Substitutions in a minibinder for an AraC family regulator

The target is an AraC family transcriptional regulator from Chitinophagaceae.

Target sequence: MKVFVRNMVCARCRLFVMAQLEALGLPFSEVGIGHANLRDPVTPAQLYALNERLEKAGLELAGDGTTVLVDQVRAAVLETIQGQAGTGGLKFSSFLAQRLGYDYSYLSHLFVSRVGTTIEHFYISEKIRKVKELLIREHLSLTEIADRMNYCSVQHLSTQFKKVTGVTPSQYKARISGRAAHHRP

Starting binder: SSREEERRLIAQIEETIENAEIIVRSRLRNGAPLEEIIEIIEEAVQVIEELIQRIEEVRRYRERQ

The two are predicted to dock like this:
């Protein structure tokens, strides 16, 4: 029996779900992003108990697989940005379609309908969020960040960063440095 | 705040250790192959390493204020 789990986007969540299934005595063959494959049918009482445990971690059982497919897209985007998944030379759209088993057009329409923005905008926004995190590290130059995040140049990074945030990376870094100089923990 | 974020990250490390222990103890009781147990430990260590890196980033930010 396959159960779908919403908000499950990382390896820590996977370990958590596995631990809850073990604690409830629910045998499983696999826990992946957005789902668990249980070996036996489960009762409504068992599902209620599982869902109560999942809610403590901000997870919840989903009614169908289309709800978690958006989470699977989110997880694939994050893995690519963090360097945990290589695309094998594929365009990101082809990579998603191959990994998730759906046409990119379908994934794109579903993502827009449920999230309110495109997969491409989400990808760019998450790249920029990672760039912000890296900018707070004193030892990383804009050149190093651009290389790590697969920008073709510092100028490409700066243009996209400004499009998303309204300021250049240098302006953002200067604001954080000035704010840090006045901040008292 | 940065102190609150650090406390949250430390709690996540503790949860990861607890969750890995639950899985490992269950698999040991059920006679699972040693490789399945090692895989859980390796995954937990990788998660913990990522959380430690984030804690270090939070601490560096705080030290510069």
């Amino acid at each position: 029996m396959k159960v779908f789990v919403r908000n499950m986007v990382c390896a820590r969540c996977r370990l958590f779900v596995m631990a809850q299934l073990e604690a409830l005595g629910l045998p499983f063959s696999e826990v992946g992003i957005g789902h668990a494959n249980l070996r036996d049918p489960v009762t409504p009482a068992q599902l209620y108990a599982l869902n109560e445990r999942l809610e403590k971690a901000g997870l919840e059982l989903a009614g169908d697989g289309t709800t978690v497919l958006v989470d699977q897209v989110r997880a694939a985007v994050l893995e690519t940005i963090q360097g945990q998944a290589g695309t094998g030379g594929l365009k990101f759209s082809s990579f998603l379609a191959q990994r998730l088993g759906y046409d990119y057009s379908y994934l794109s329409h579903l993502f827009v309908s449920r999230v309110g923005t495109t997969i491409e905008h989400f990808y760019i926004s998450e790249k920029i969020r990672k760039v912000k995190e890296l900018l707070i590290r004193e030892h990383l130059s804009l050149t190093e960040i651009a290389d790590r995040m697969n920008y073709c140049s510092v100028q490409h990074l700066s243009t996209q960063f400004k499009k998303v945030t309204g300021v250049t990376p240098s302006q953002y870094k200067a604001r954080i440095s000035g704010r840090a100089a006045h901040h008292r923990p | 705040s940065s102190r609150e974020e650090e406390r949250r990250l430390i709690a996540q490390i503790e949860e990861t250790i607890e969750n890995a222990e639950i899985i490992v103890r269950s698999r040991l009781r059920n006679g699972a192959p040693l490789e399945e147990i090692i895989e859980i430990i390796e995954e937990a260590v990788q998660v913990i390493e990522e959380l430690i890196q984030r804690i270090e980033e939070v601490r560096r930010y705080r030290e510069r204020q």

Every verdict on binding comes from a predicted interface, so structures and outcomes alike are computed, not measured.

What do E14->A and R27->Y, both in the binder's first helix, do to the starting design?

Result: The pair is expected to enhance affinity, and this design becomes the current lead. Binder position 14 has no lasting contact before or after, and Y27 only grazes target M18, E22 and F28, as the arginine does. The contacts do not explain the gain, and neither substitution can be credited alone.

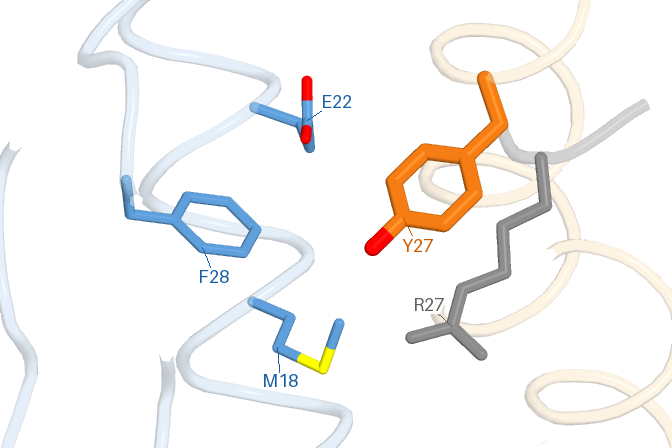
R27->Y near target M18, E22 and F28, with the old side chain gray, the new one orange and target residues blue. Throughout, dashed lines are the polar contacts of just the one model drawn; only those that persist from model to model count as bonds in the text.

How does the current lead respond to E15->A in the first helix with Y61->H in the second?

Result: The combination is predicted to diminish binding and is dropped. Binder E15 forms a salt bridge with target R12, which alanine cannot replace. Binder H61 keeps the tyrosine's packing against target R137 and adds I136. The lost charge pair is the likelier cause, though this design does not separate the two.

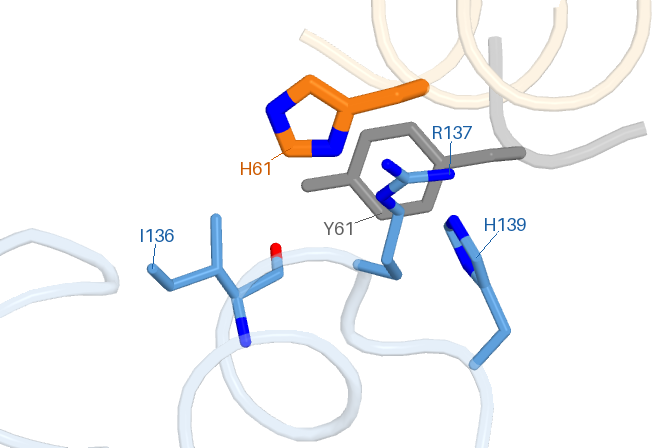
Y61->H beside target I136, R137 and H139.

What happens with Y27->Q and, in the second helix, E43->R?

Result: This design is expected to reduce affinity sharply, and no reliable bound structure emerges. In the current lead, binder Y27 touches the target only lightly, while E43 packs against target R14 and L15 and forms a salt bridge with R14. Arginine would plausibly turn that attraction into repulsion, although the glutamine may share the blame.

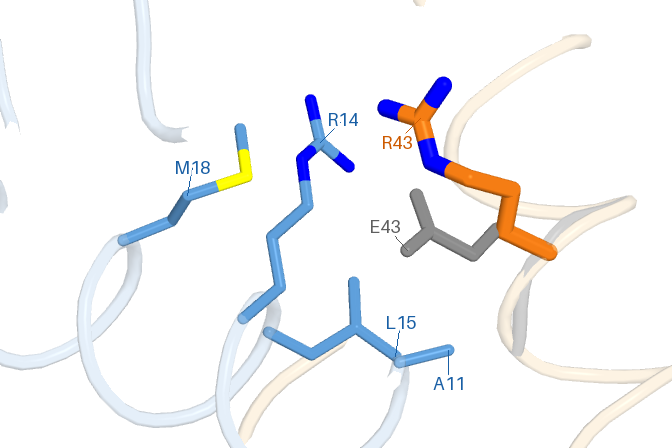
E43->R laid onto the earlier pose, near target A11, R14, L15 and M18.

How do E15->I and Y61->K fare together?

Result: They are predicted to diminish binding greatly, leaving the binder's placement uncertain. Isoleucine has no charge to pair with target R12, and lysine would bring a positive charge to where binder Y61 rests on target R137. Either could contribute, and neither is kept.

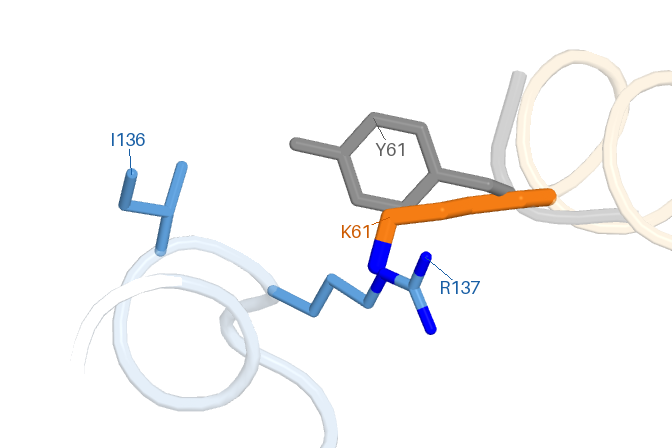
Y61->K laid onto the earlier pose, beside target I136 and R137.

What about N19->L in the first helix with E57->D in the second?

Result: Predicted affinity stays about level, so the current lead stands. Binder L19 packs on target F16 and A19, as asparagine does, and also reaches L15. The shorter D57 loses a faint contact with target R137, while binder Q12 gains a hydrogen bond to target R12. The added contacts bring no net benefit.

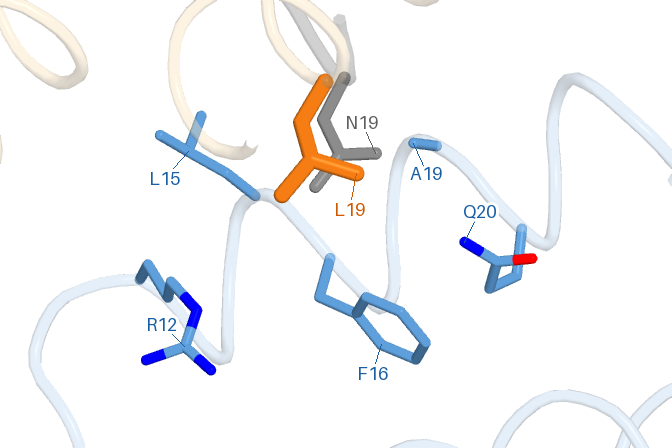
N19->L among target R12, L15, F16, A19 and Q20.

What follows from Q12->R and I23->M, both in the first helix?

Result: The pair is expected to reduce affinity severely, and the model finds no trustworthy complex. Binder Q12 lies against target R12, so an arginine there would set like charges together. Binder I23 packs on target L15, M18 and A19, a nonpolar patch that the longer, more flexible methionine may fit less well. Their separate effects are unknown.

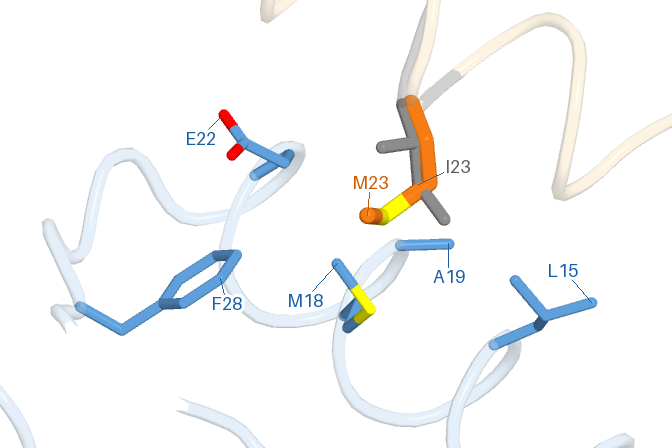
I23->M laid onto the earlier pose, near target L15, M18, A19, E22 and F28.

What does Y61->E do by itself?

Result: Binding is predicted to remain much the same, and the substitution is not kept. The tyrosine's packing on target R137 fades to a slight touch, with no salt bridge from the glutamate. That packing appears dispensable, which points toward binder E15 in the earlier paired losses.

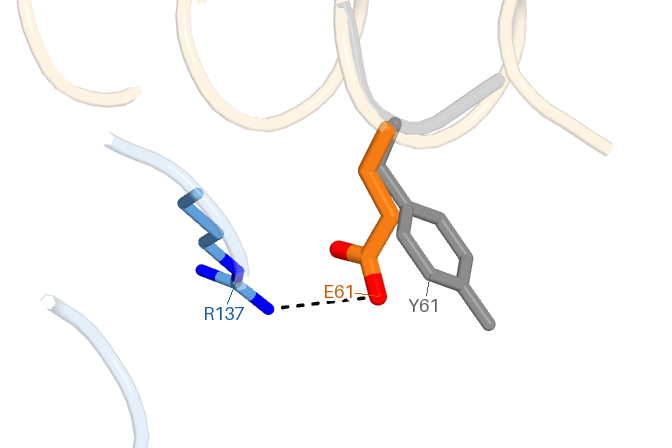
Y61->E beside target R137, with the old binder laid onto the new pose.

How does N19->S compare with the current lead?

Result: Serine is predicted to boost binding, making this design the current lead. Binder position 19 trades its packing on target F16 and A19 for contact with L15, and binder E15 now packs on target F16. A small side chain may let the helix settle more comfortably, which would fit the lack of gain with the larger leucine.

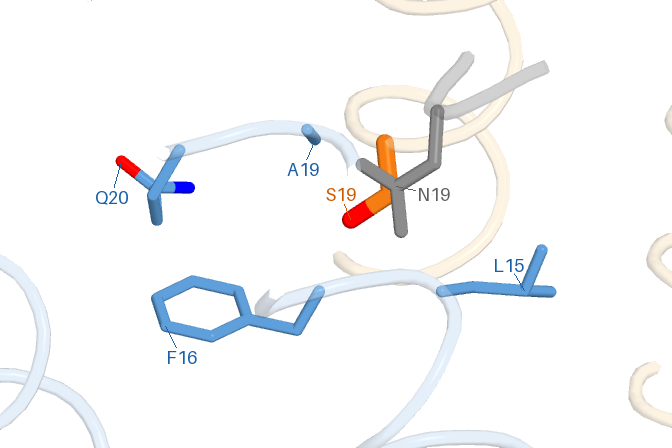
N19->S among target L15, F16, A19 and Q20.

What is the effect of E15->S alone?

Result: It is expected to reduce affinity and is discarded. Serine loses the salt bridge with target R12 and only brushes F16. Together with the alanine and isoleucine designs, this suggests that the position needs glutamate's reach and negative charge.

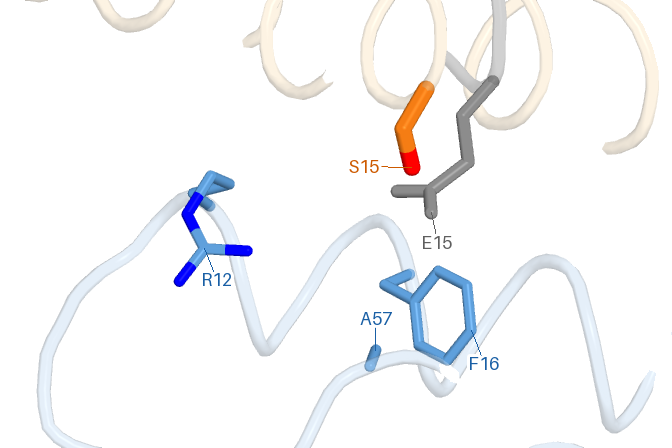
E15->S near target R12, F16 and A57.

How does the first helix take S19->W with I22->M?

Result: The prediction is for greatly diminished binding, with no dependable docked arrangement. In the current lead, binder S19 sits against target L15 and binder I22 against target A19. Tryptophan probably crowds a spot that favors serine, but methionine's part cannot be separated out.

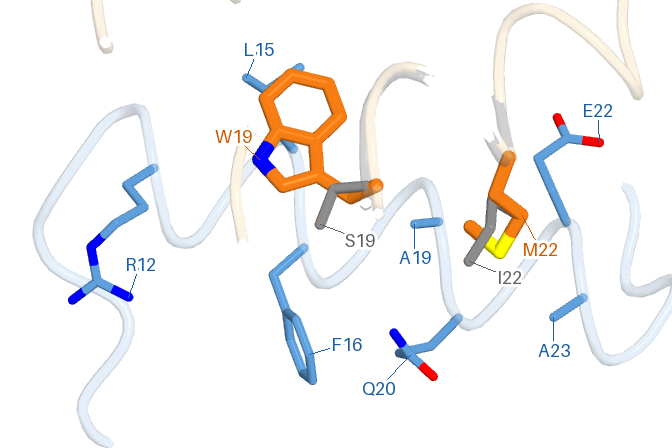
S19->W and I22->M laid onto the earlier pose, near target L15, F16, A19 and A23.

What does Y27->D bring?

Result: Aspartate is expected to reduce affinity by a wide margin. Binder Y27 packs on target E22 in the current lead, and the substitution replaces that ring with a negative charge close to the glutamate. Repulsion, along with the lost packing, is the likely explanation.

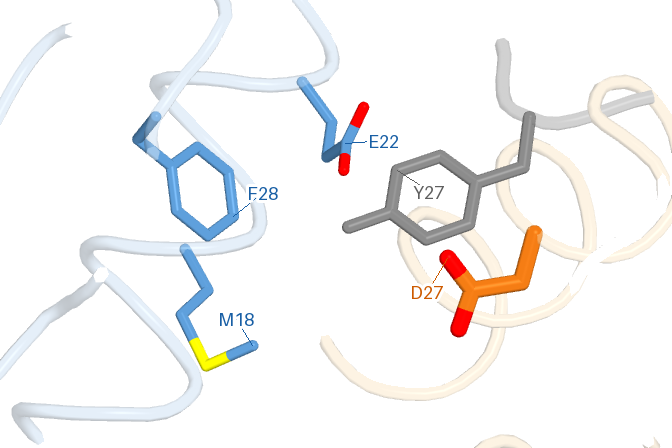
Y27->D near target M18, E22 and F28.

And N30->R, further along the first helix?

Result: This substitution is predicted to boost binding, and the design takes over as the current lead. Binder N30 has no persistent contact with the target, whereas the long, positive arginine forms a salt bridge with target E22. That new pairing probably accounts for the gain.

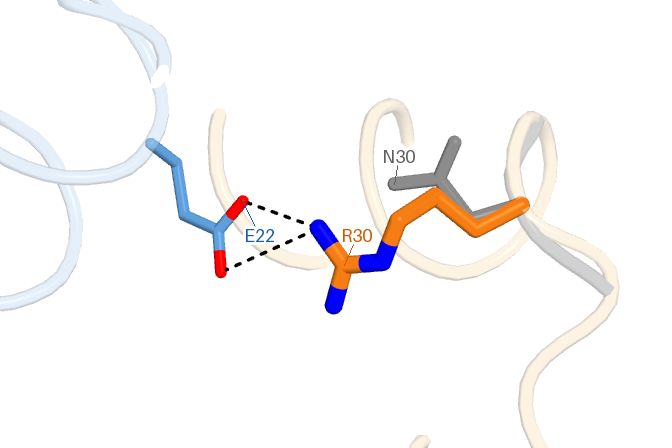
N30->R beside target E22, with the old binder laid onto the new pose.

What does Y61->E do in this new background?

Result: Again, expected affinity hardly moves, and tyrosine stays. Binder Y61 now only skims target E138, and glutamate makes no stable contact, so this end of the second helix seems to contribute little.

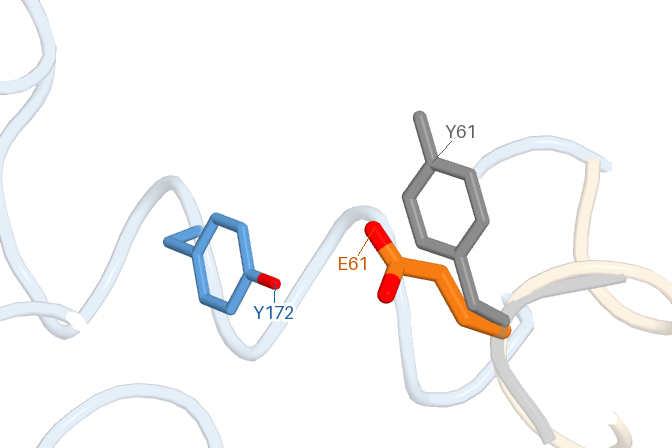
Y61->E near target Y172, with the old binder laid onto the new pose.

What comes of R54->Q in the second helix?

Result: Predicted binding is essentially unchanged, and the current lead is retained. Neither side chain engages the target consistently, so removing the charge presumably costs the interface nothing.

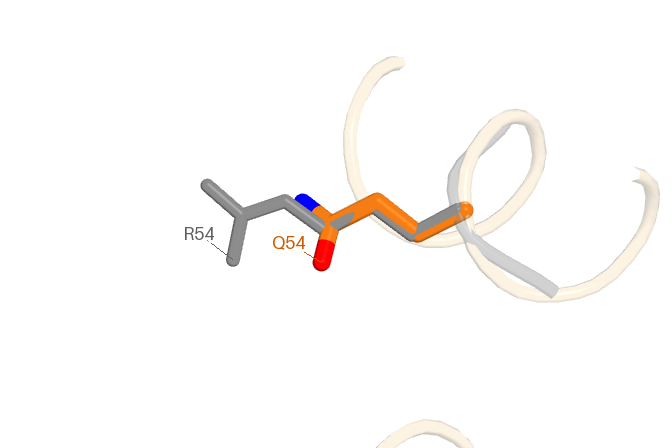
R54->Q, with the old binder laid onto the new pose and no target residue close enough to draw.

How does I23->W fare?

Result: Tryptophan is predicted to diminish binding drastically, and the complex can no longer be modelled with confidence. Binder I23 nestles against target L15, M18 and A19, where a large, rigid ring system probably cannot fit. With the methionine design, this suggests that shape matters here as well as nonpolar character.

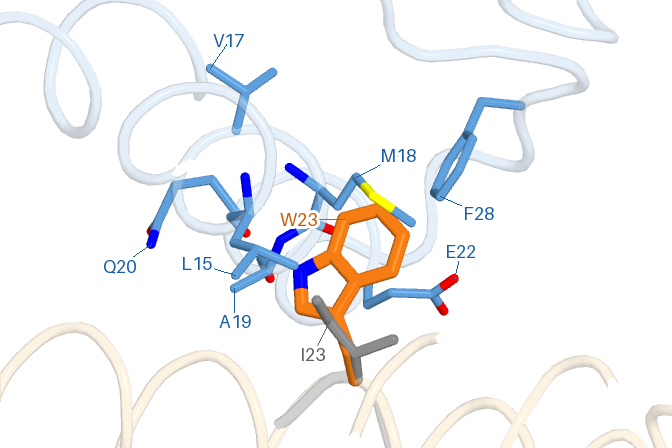
I23->W laid onto the earlier pose, near target L15, M18, A19, E22 and F28.

What does Q53->R change?

Result: No real shift in affinity is expected, and the substitution is not adopted. Binder position 53, in the second helix, has no regular target contact with either residue, so the added charge appears to find no partner.

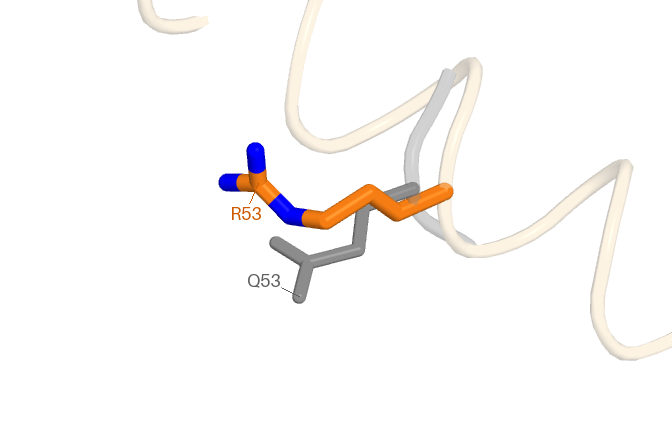
Q53->R, with no target residue close enough to draw.

The best design overall carries E14->A, N19->S, R27->Y and N30->R. It is predicted to bind far better than the start, and its interface is modelled with confidence.

Final binder: SSREEERRLIAQIAETIESAEIIVRSYLRRGAPLEEIIEIIEEAVQVIEELIQRIEEVRRYRERQ

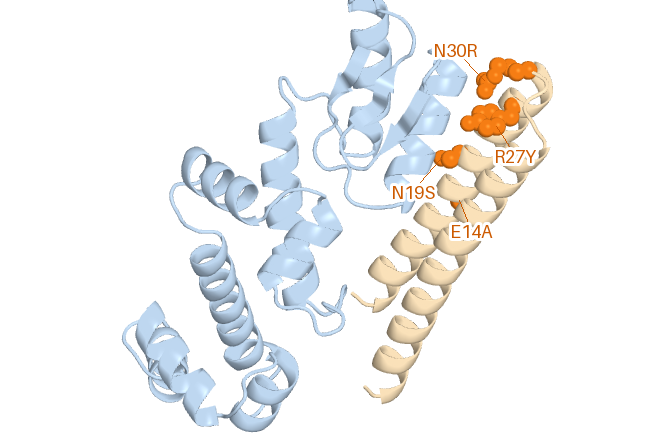
The final complex, with the target pale blue, the binder pale orange and side chains that differ from the start as orange spheres.

So what does this target want from a binder?

The predictions favor compact nonpolar side chains against the target's helical surface from A11 to A19. Binder I23 covers target L15, M18 and A19, supported by binder I22 on A19, I40 on M18 and V47 on A11 and R12, though the last two are never varied. Binder position 19 does best with a small serine against target L15.

Around that core, they favor complementary charges: binder E15 for target R12, binder E43 for target R14 and binder R30 for target E22. Binder S26 also hydrogen-bonds to target E22 and Y27 packs against it, while neutral Q12 rests on target R12.

They disfavor losing the glutamate at binder position 15, an acid at 27 and tryptophan at 23. Arginine at 12 or 43 and tryptophan at 19 also look unfavorable, though each appears only alongside another substitution. Binder positions 53, 54 and 61 seem to offer little predicted gain.